# A nanobody against a Caulobacter DUF6883 protein

The target is a DUF6883 domain-containing protein from Caulobacter, or possibly one domain of it.

Target sequence: MKLPGGESVQIDPRKLVDYALSPTHPVGKHKARLFASRLGLTQADAPALEAALRIAAASQDATLIKSDAWGQRWQIDFMFQFGALSAMITSGWIVPADGSAVRLTSVFIARDPG

The site combines a helical face with a neighbouring strand and adjoining loops. The binder is a nanobody, numbered sequentially along its chain.

Starting binder: QVQLQESGGGLVQAGGSLRLSCAASGRTFSLALMGWFRQAPGKEREFVTAIIWSSGKANYADSVKGRFTISRDNAKNTAYLQMNSLKPEDTAVYYCAGIFRDEDQPPLIKFYWGQGTQVTVSS

A model of the two together, with the target as the first chain:
């Protein structure tokens, strides 16, 4: 299945710069450490991660996680190769019931299975 | 494997123009995006511009809007960066960047850097 509306998603750059890739955010720093160690991807590379997320949303298979009166929550997992390093990225998306644009809710380096 | 071949850098006086090229080649791939980052001496790498391959939609860093134009030639898998009204502050190594979907191993998305091209703008 593909993410409904995935060709025109909203990605708030603050979720990347100020959270998932932020080495100083109280919670997000744990995500940022994994992006740096597993991909060599730092805060300065936020535009590269955003571009990858837009490509993933438009093209990769997605899994419906939850559906309720407020909308649908979807997950897209994709392997991302950044230079010489690779890691699995998990991204969360919401498809709002009111028909507003699909938007990124979360992004992080996926844990190894097993 | 995918390779990015860059060309077009050099030395130019302030107010001048240069055109960079970046051609993608290699095994089977689906080109999704091409663009440029740059790195000046003593500074972190920064985004300059990118173009979404399917739509041709481009975006630019604020510092280059109105002066730089990215374009693409689908048939040649090549992006071009026209740099006009160059300033000494534009002096940097310019790195082509590409995002590719692997046709053999979905859901794999690959980001590659080019080798870099020096652009020097003298006053």
């Amino acid at each position: 299945m593909k993410l409904p509306g995935g060709e025109s998603v909203q990605i708030d750059p603050r979720k990347l710069v100020d959270y998932a890739l932020s080495p100083t955010h109280p919670v997000g720093k744990h995500k940022a450490r994994l992006f740096a160690s597993r991909l060599g991807l730092t805060q300065a590379d936020a535009p590269a991660l955003e571009a990858a997320l837009r490509i993933a949303a438009a093209s990769q298979d997605a899994t419906l996680i939850k559906s309720d009166a407020w909308g649908q929550r979807w997950q897209i997992d994709f392997m991302f190769q950044f230079g010489a390093l690779s890691a699995m990225i998990t991204s969360g998306w919401i498809v709002p019931a009111d028909g507003s644009a699909v938007r990124l809710t979360s992004v992080f380096i996926a844990r190894d299975p097993g | 494997q995918v390779q990015l071949q860059e060309s077009g850098g050099g030395l130019v006086q302030a107010g001048g123009s240069l055109r960079l090229s970046c051609a993608a080649s290699g095994r089977t791939f689906s080109l999704a995006l091409m663009g440029w980052f740059r790195q000046a001496p003593g500074k972190e790498r920064e985004f300059v511009t990118a173009i979404i391959w399917s739509s041709g939609k481009a975006n630019y860093a604020d510092s280059v809007k109105g002066r730089f134009t990215i374009s693409r030639d689908n048939a040649k898998n090549t992006a071009y960066l026209q740099m006009n009204s160059l300033k000494p502050e534009d002096t940097a190594v310019y790195y082509c960047a590409g995002i590719f979907r692997d046709e053999d191993q979905p859901p794999l998305i690959k980001f590659y850097w080019g080798q870099g091209t020096q652009v020097t703008v003298s006053s």

All structures and outcomes here are computed predictions, and none has been measured. Each step mutates the best binder so far, called the template, and is judged against it.

Initially, the binder's CDR3 loop pairs its backbone with the target strand at Met79 and Gln81 and with Gly83 just beyond. Its side chains reach both that strand and the helix bearing target Ala48 and Ile55.

## CDR3 between helix and strand

We begin with Arg101Pro and Pro107Ser in CDR3, and predicted binding holds about level. Arg101 rests against target Ile55, which proline only grazes. Serine keeps the backbone hydrogen bond from position 107 to target Met79, and the binder's Pro106 gains one to target Gln60. Either the changes matter little or they cancel, and the template stays.

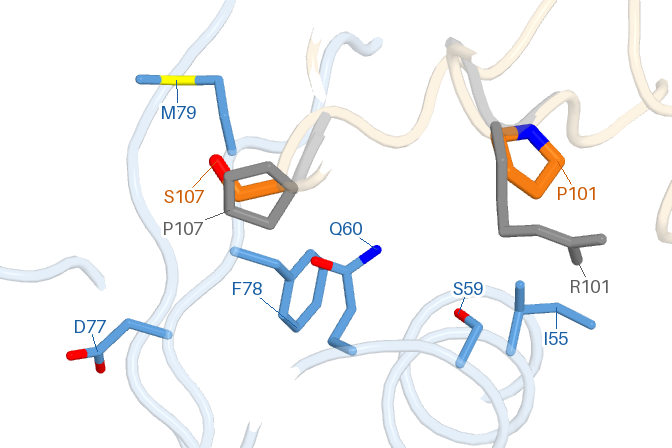
Arg101Pro and Pro107Ser near target Ile55, Gln60 and Met79, with old side chains gray, new ones orange and target residues blue. Dashes in these pictures mark polar contacts in a single prediction; only those that persist from model to model count as bonds in the text.

With Ile99Phe, also in CDR3, predicted binding drops. Isoleucine touches target Ala51, while phenylalanine spreads over Ala48, Ala51, Ala52, Ile55 and Phe80. Meanwhile the binder's Ile109 loses contact with target Gln60. The ring may crowd the loop out of its preferred seat, so extra contacts need not mean a better fit. Ile99 stays.

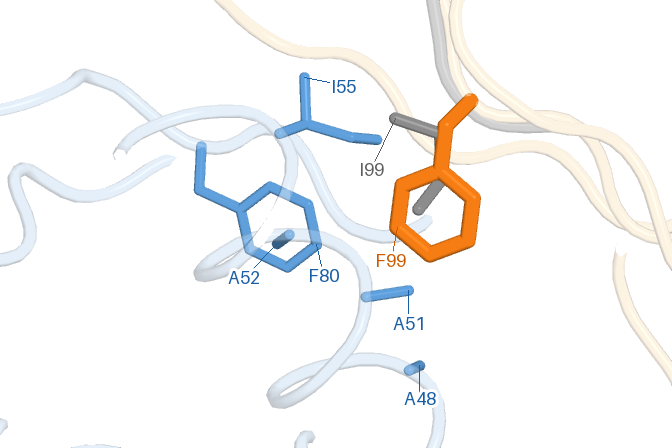
Ile99Phe beside target Ala48, Ala51, Ala52, Ile55 and Phe80.

For Phe111Asp, predicted affinity is far lower than the template's. Phe111 lies against target Ala48, Phe80 and Phe82, and its backbone bonds to Gln81 and Gly83. The aspartate variant cannot be placed reliably on the target. A small charged group is probably a poor substitute for a ring on this nonpolar patch, and the mutation is discarded.

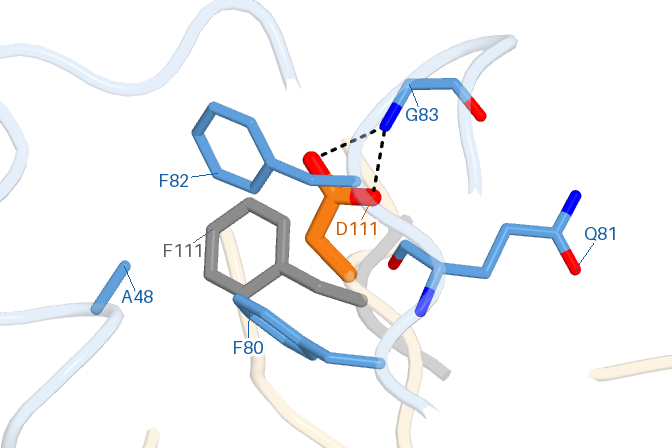
Phe111Asp with target Ala48, Phe80 and Phe82.

What Ile109Thr does to modelled binding is weaken it. Ile109 bridges helix and strand, touching target Ile55, Ala56, Gln60, Phe78 and Phe80. Threonine keeps the backbone bonds to Met79 and Gln81, but its packing shrinks to Phe80. New contacts from binder Ile52 to target Ile55 and binder Arg101 to target Ser59 do not compensate. This pocket seems to need more hydrocarbon, and Ile109 stays.

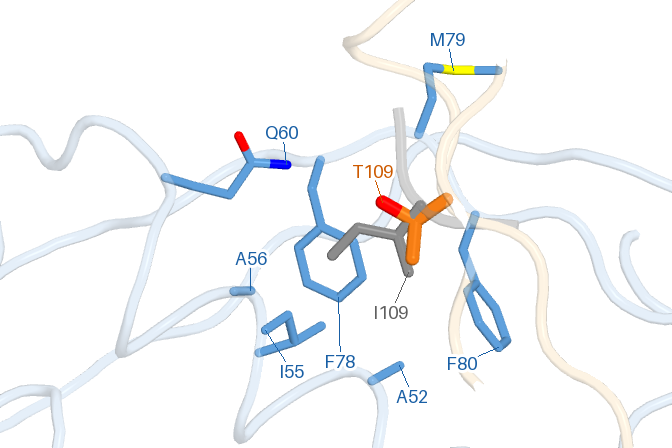
Ile109Thr among target Ile55, Ala56, Gln60, Phe78 and Phe80.

The predicted effect of Ile99Asn with Ile109Leu is much weaker binding. Asn99 touches target Ile55 instead of Ala51. Leu109 packs only against Ile55 and Phe78, and loses the backbone bond to Gln81. A polar amide may sit badly on the nonpolar helix, but this step cannot separate the two mutations. The pair is dropped.

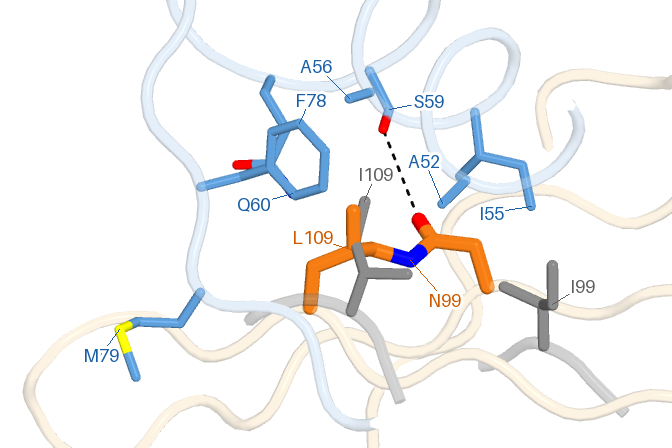
Ile99Asn and Ile109Leu near target Ala52, Ile55 and Phe78.

Our model estimates that Phe111Tyr boosts binding. Tyrosine keeps the ring contacts with target Ala48, Phe80 and Phe82 and the backbone bonds to Gln81 and Gly83. The gains lie elsewhere: binder Arg45 hydrogen-bonds to target Thr42, and binder Tyr112 and Trp113 touch target Gln81 and Gly83, respectively. The hydroxyl has no evident partner, so a subtle reseating may be responsible. Tyr111 joins the template.

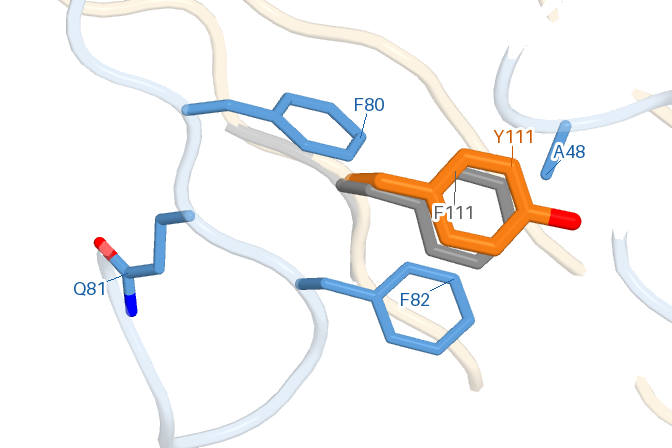
Phe111Tyr against target Ala48, Phe80 and Phe82.

## The CDR3 segment along the target strand

Next come Pro106Asn and Ile109Tyr, and predicted binding worsens sharply. In the template, Pro106 makes a backbone hydrogen bond to target Gln60, and Ile109 fills the pocket between helix and strand. The variant has no dependable bound model. Tyrosine may be too large, though losing proline's rigidity could also matter. Neither is kept.

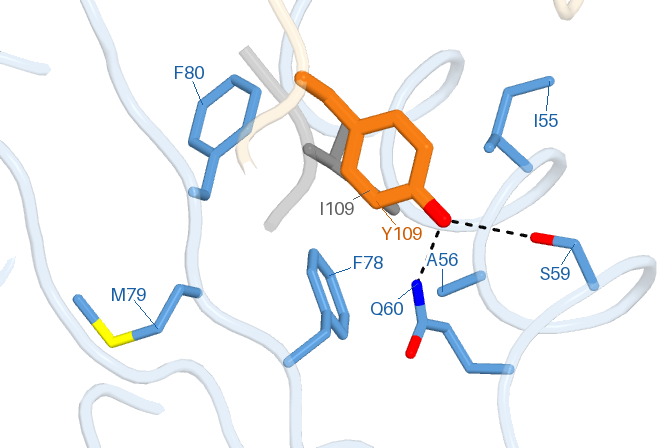
Ile109Tyr among target Ile55, Gln60, Phe78 and Phe80.

Given Ile109Tyr with Lys110His, predicted binding falls steeply. Lys110 ordinarily lies along target Gln81, but again no trustworthy complex emerges. Tyr109 is common to this step and the previous one, which makes it the likelier cause without isolating it. The template is unchanged.

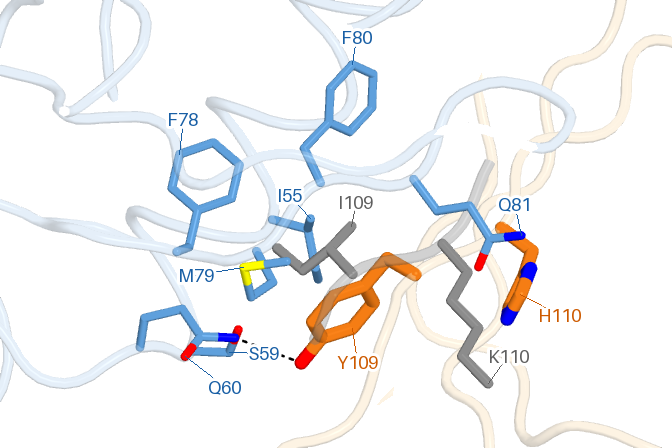
Ile109Tyr and Lys110His near target Ile55, Phe78 and Gln81.

For Ile109Leu alone, computed affinity increases. Leucine touches target Ile55, Ala56, Phe78 and Phe80 and keeps the backbone bonds to Met79 and Gln81. Binder Arg101 and Tyr112 actually lose their packing on target Ile55 and Gln81, so the contacts do not explain the gain. Leu109 enters the template. The result also casts suspicion on Asn99 in the earlier pair, although that template still had Phe111.

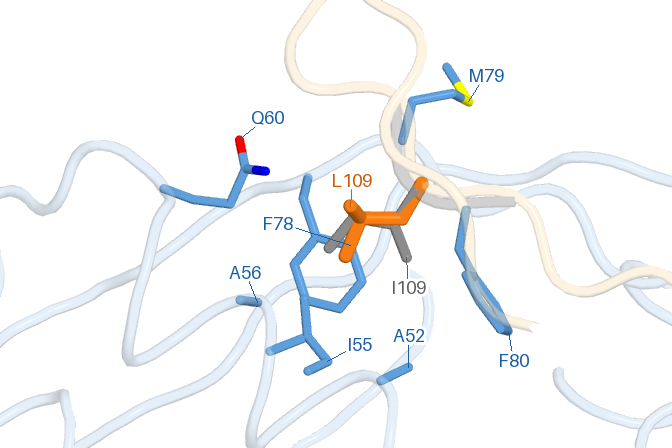
Ile109Leu among target Ile55, Ala56, Phe78 and Phe80.

What Pro107Asn and Lys110Ile do to predicted binding is strengthen it. In this template, Pro107 simply leans on target Phe78. Asparagine keeps that contact, hydrogen-bonds to the backbone of Asp77 and pairs its own backbone with Met79. Isoleucine replaces lysine against target Gln81, and its branched shape generally suits strands. Either could firm up the strand pairing, and both are carried forward.

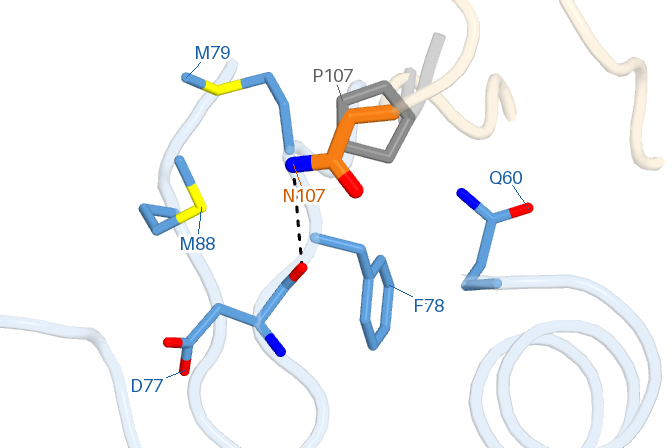
Pro107Asn beside target Asp77, Phe78 and Met79.

The computed effect of Pro106Ala with Leu109Phe is far weaker binding. Alanine loses the backbone bond to target Gln60, while Phe109 keeps its strand pairing but loses Ala56. Binder Asn107 lets go of target Asp77 and Phe78, and binder Phe47 leaves target Pro47. Despite new contacts with target Ala44 and Phe80, the loop seems less well seated, and the pair is discarded.

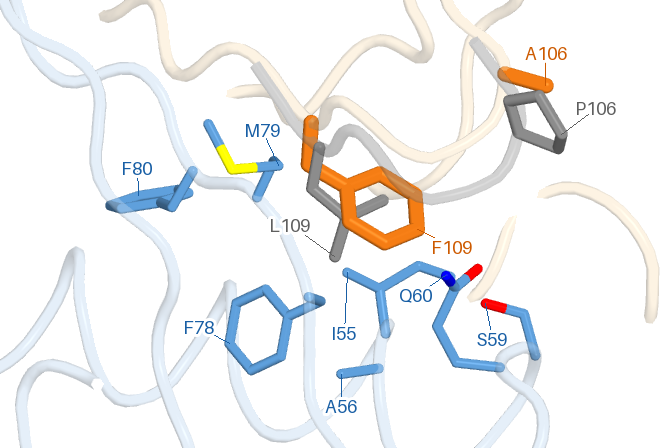
Pro106Ala and Leu109Phe near target Ala56, Gln60 and Phe78.

## CDR1 at the helix

Our model estimates that Ala32Leu, in CDR1, leaves binding about unchanged. Both side chains touch target Ile55, and the larger one finds no additional partner. There appears to be room here but little reward for filling it, so Ala32 stays.

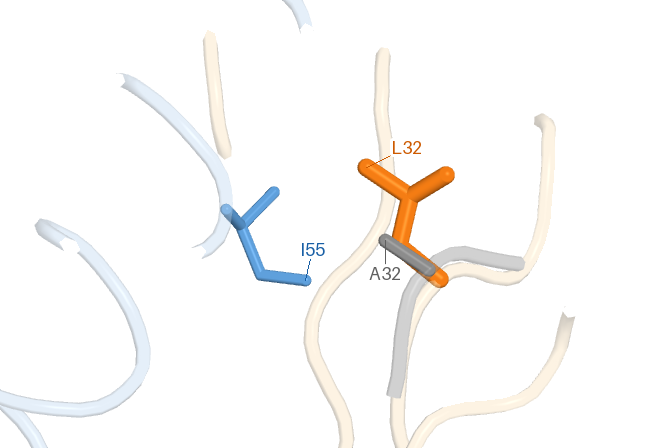
Ala32Leu next to target Ile55.

## The pocket and the loops around it

Now comes Leu109Phe by itself, and predicted binding worsens greatly. Like leucine in this template, phenylalanine touches target Ile55, Ala56, Gln60 and Phe78. However, binder Pro106 loses its bond to Gln60 and binder Asn107 leaves Asp77 and Phe78, while binder Arg101 gains a bond to Gln60. The ring probably displaces the adjoining loop, and it could account for the earlier loss without Ala106. Leu109 stays.

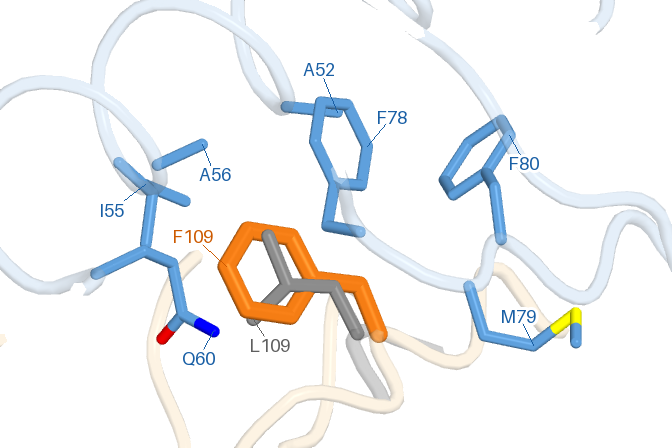
Leu109Phe among target Ile55, Ala56, Gln60 and Phe78.

Given Asp102Pro and Asn107Ser, predicted binding stays roughly level. Neither residue at CDR3 position 102 makes lasting contact with the target. Ser107 gives up target Asp77 and Phe78, keeps the backbone bond to Met79 and adds one to Gln60. The Asp77 bond therefore looks replaceable, but the template is unchanged.

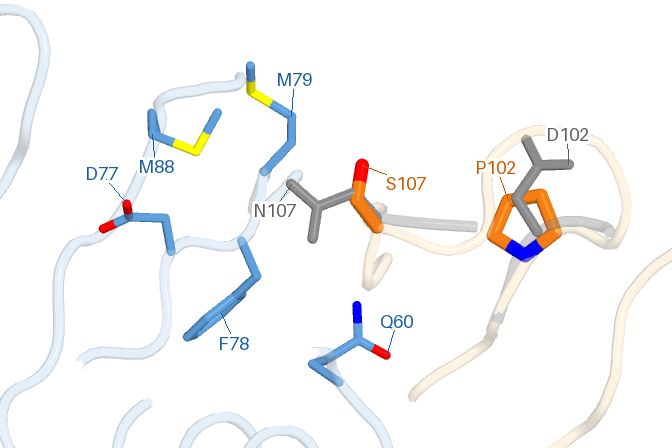
Asp102Pro and Asn107Ser with target Gln60, Asp77 and Met79.

For Pro106Ile, modelled affinity about matches the template's. Isoleucine touches target Asp61 in place of proline's backbone bond to Gln60, and binder Asn107 picks up hydrogen bonds to both target residues. This stretch seems able to trade polar contacts at little cost. Pro106 is retained.

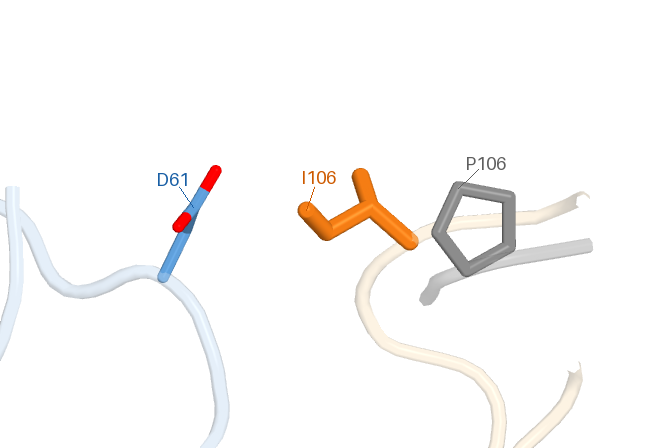
Pro106Ile beside target Asp61.

What Ile52Thr in CDR2 and Leu109Ile do to predicted binding is leave it much as it is. Binder Ile52 only brushes target Arg54, and threonine makes no stable contact. Ile109 keeps leucine's partners and adds target Phe80. Binder Arg101 gains target Ser59, while Asn107 loses its Asp77 bond. Leucine's advantage may thus depend on context, or Thr52 may offset its loss. Neither mutation is adopted.

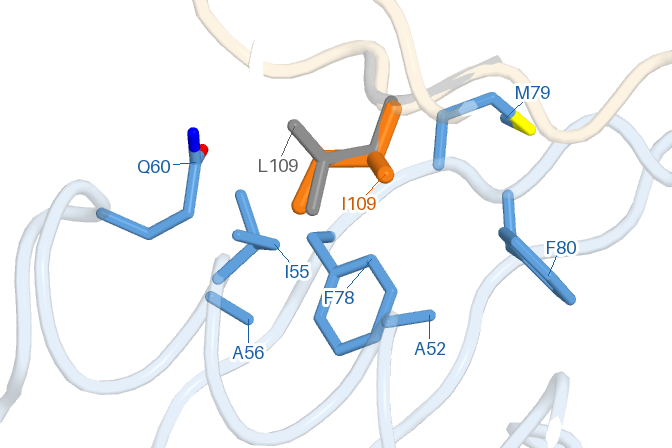
Leu109Ile among target Ile55, Ala56, Phe78 and Phe80.

The predicted effect of Pro106Thr with Leu109Thr is a large loss of binding. No credible bound arrangement replaces the template's contacts with target Gln60 and the pocket. Threonine at 109 already lowers predicted binding by itself in an earlier template, so an underfilled pocket is plausible, though Thr106 may contribute. Both are set aside.

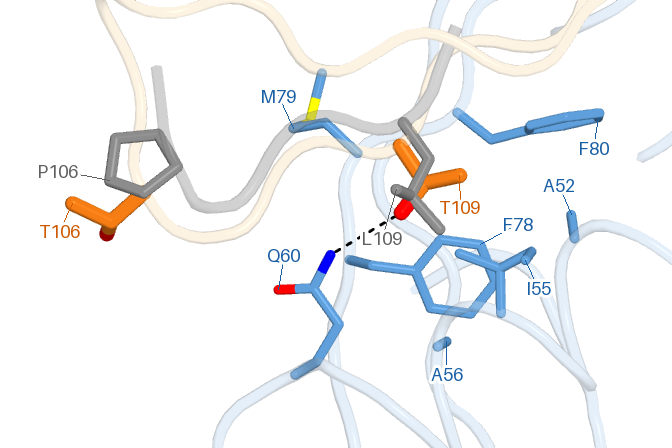
Pro106Thr and Leu109Thr near target Ile55, Gln60 and Phe78.

Our model estimates that Arg101Thr with Tyr111Phe greatly diminishes binding. Arg101 only skims target Ile55 and Ser59, and threonine makes no lasting contact. Phe111 keeps the ring contacts but loses the backbone bond to target Gly83. Binder Asn107 loses target Asp77 and Phe78, and Leu109 loses Gln60, though binder Phe37 gains target Pro47. This fits the earlier preference for tyrosine, but Thr101 may share responsibility. The template stands.

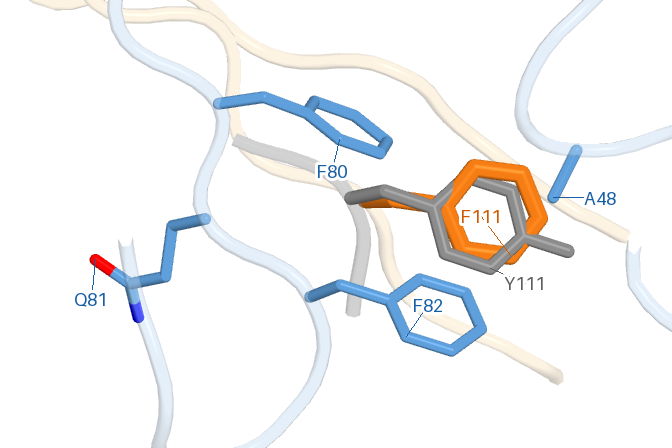
Tyr111Phe against target Ala48, Phe80 and Phe82.

## The whole interface

The best design carries Pro107Asn, Ile109Leu, Lys110Ile and Phe111Tyr. It is predicted to bind far better than the starting nanobody, with a confidently modelled interface.

Final binder: QVQLQESGGGLVQAGGSLRLSCAASGRTFSLALMGWFRQAPGKEREFVTAIIWSSGKANYADSVKGRFTISRDNAKNTAYLQMNSLKPEDTAVYYCAGIFRDEDQPNLLIYYWGQGTQVTVSS

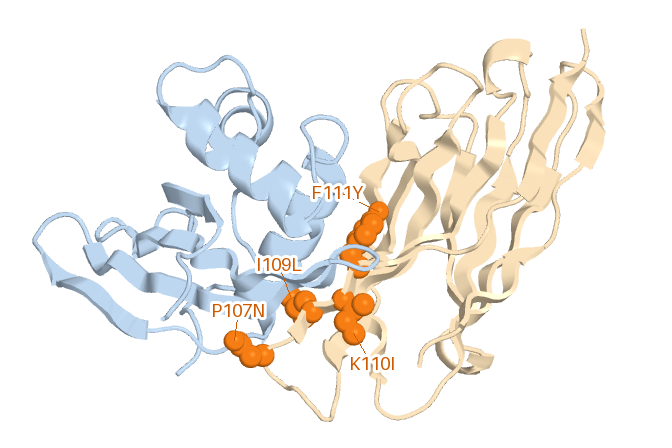
The final complex, with the target pale blue, the binder pale orange and side chains that differ from the start as orange spheres.

The predictions favor a CDR3 that pairs its backbone with target Met79, Gln81 and Gly83, anchored by binder positions 109 and 111. Position 109 needs a medium aliphatic side chain, leucine or isoleucine, between target Ile55, Ala56 and Phe78. Position 111 needs an aromatic ring, preferably tyrosine, against target Ala48, Phe80 and Phe82.

Isoleucine at binder position 99 suits the nonpolar helix face, and Asn107 with Ile110 is favored as a pair along the strand. Binder positions 32, 102 and 106 appear more tolerant. The predictions argue against aromatic rings or threonine at 109, aspartate at 111, and phenylalanine or probably asparagine at 99.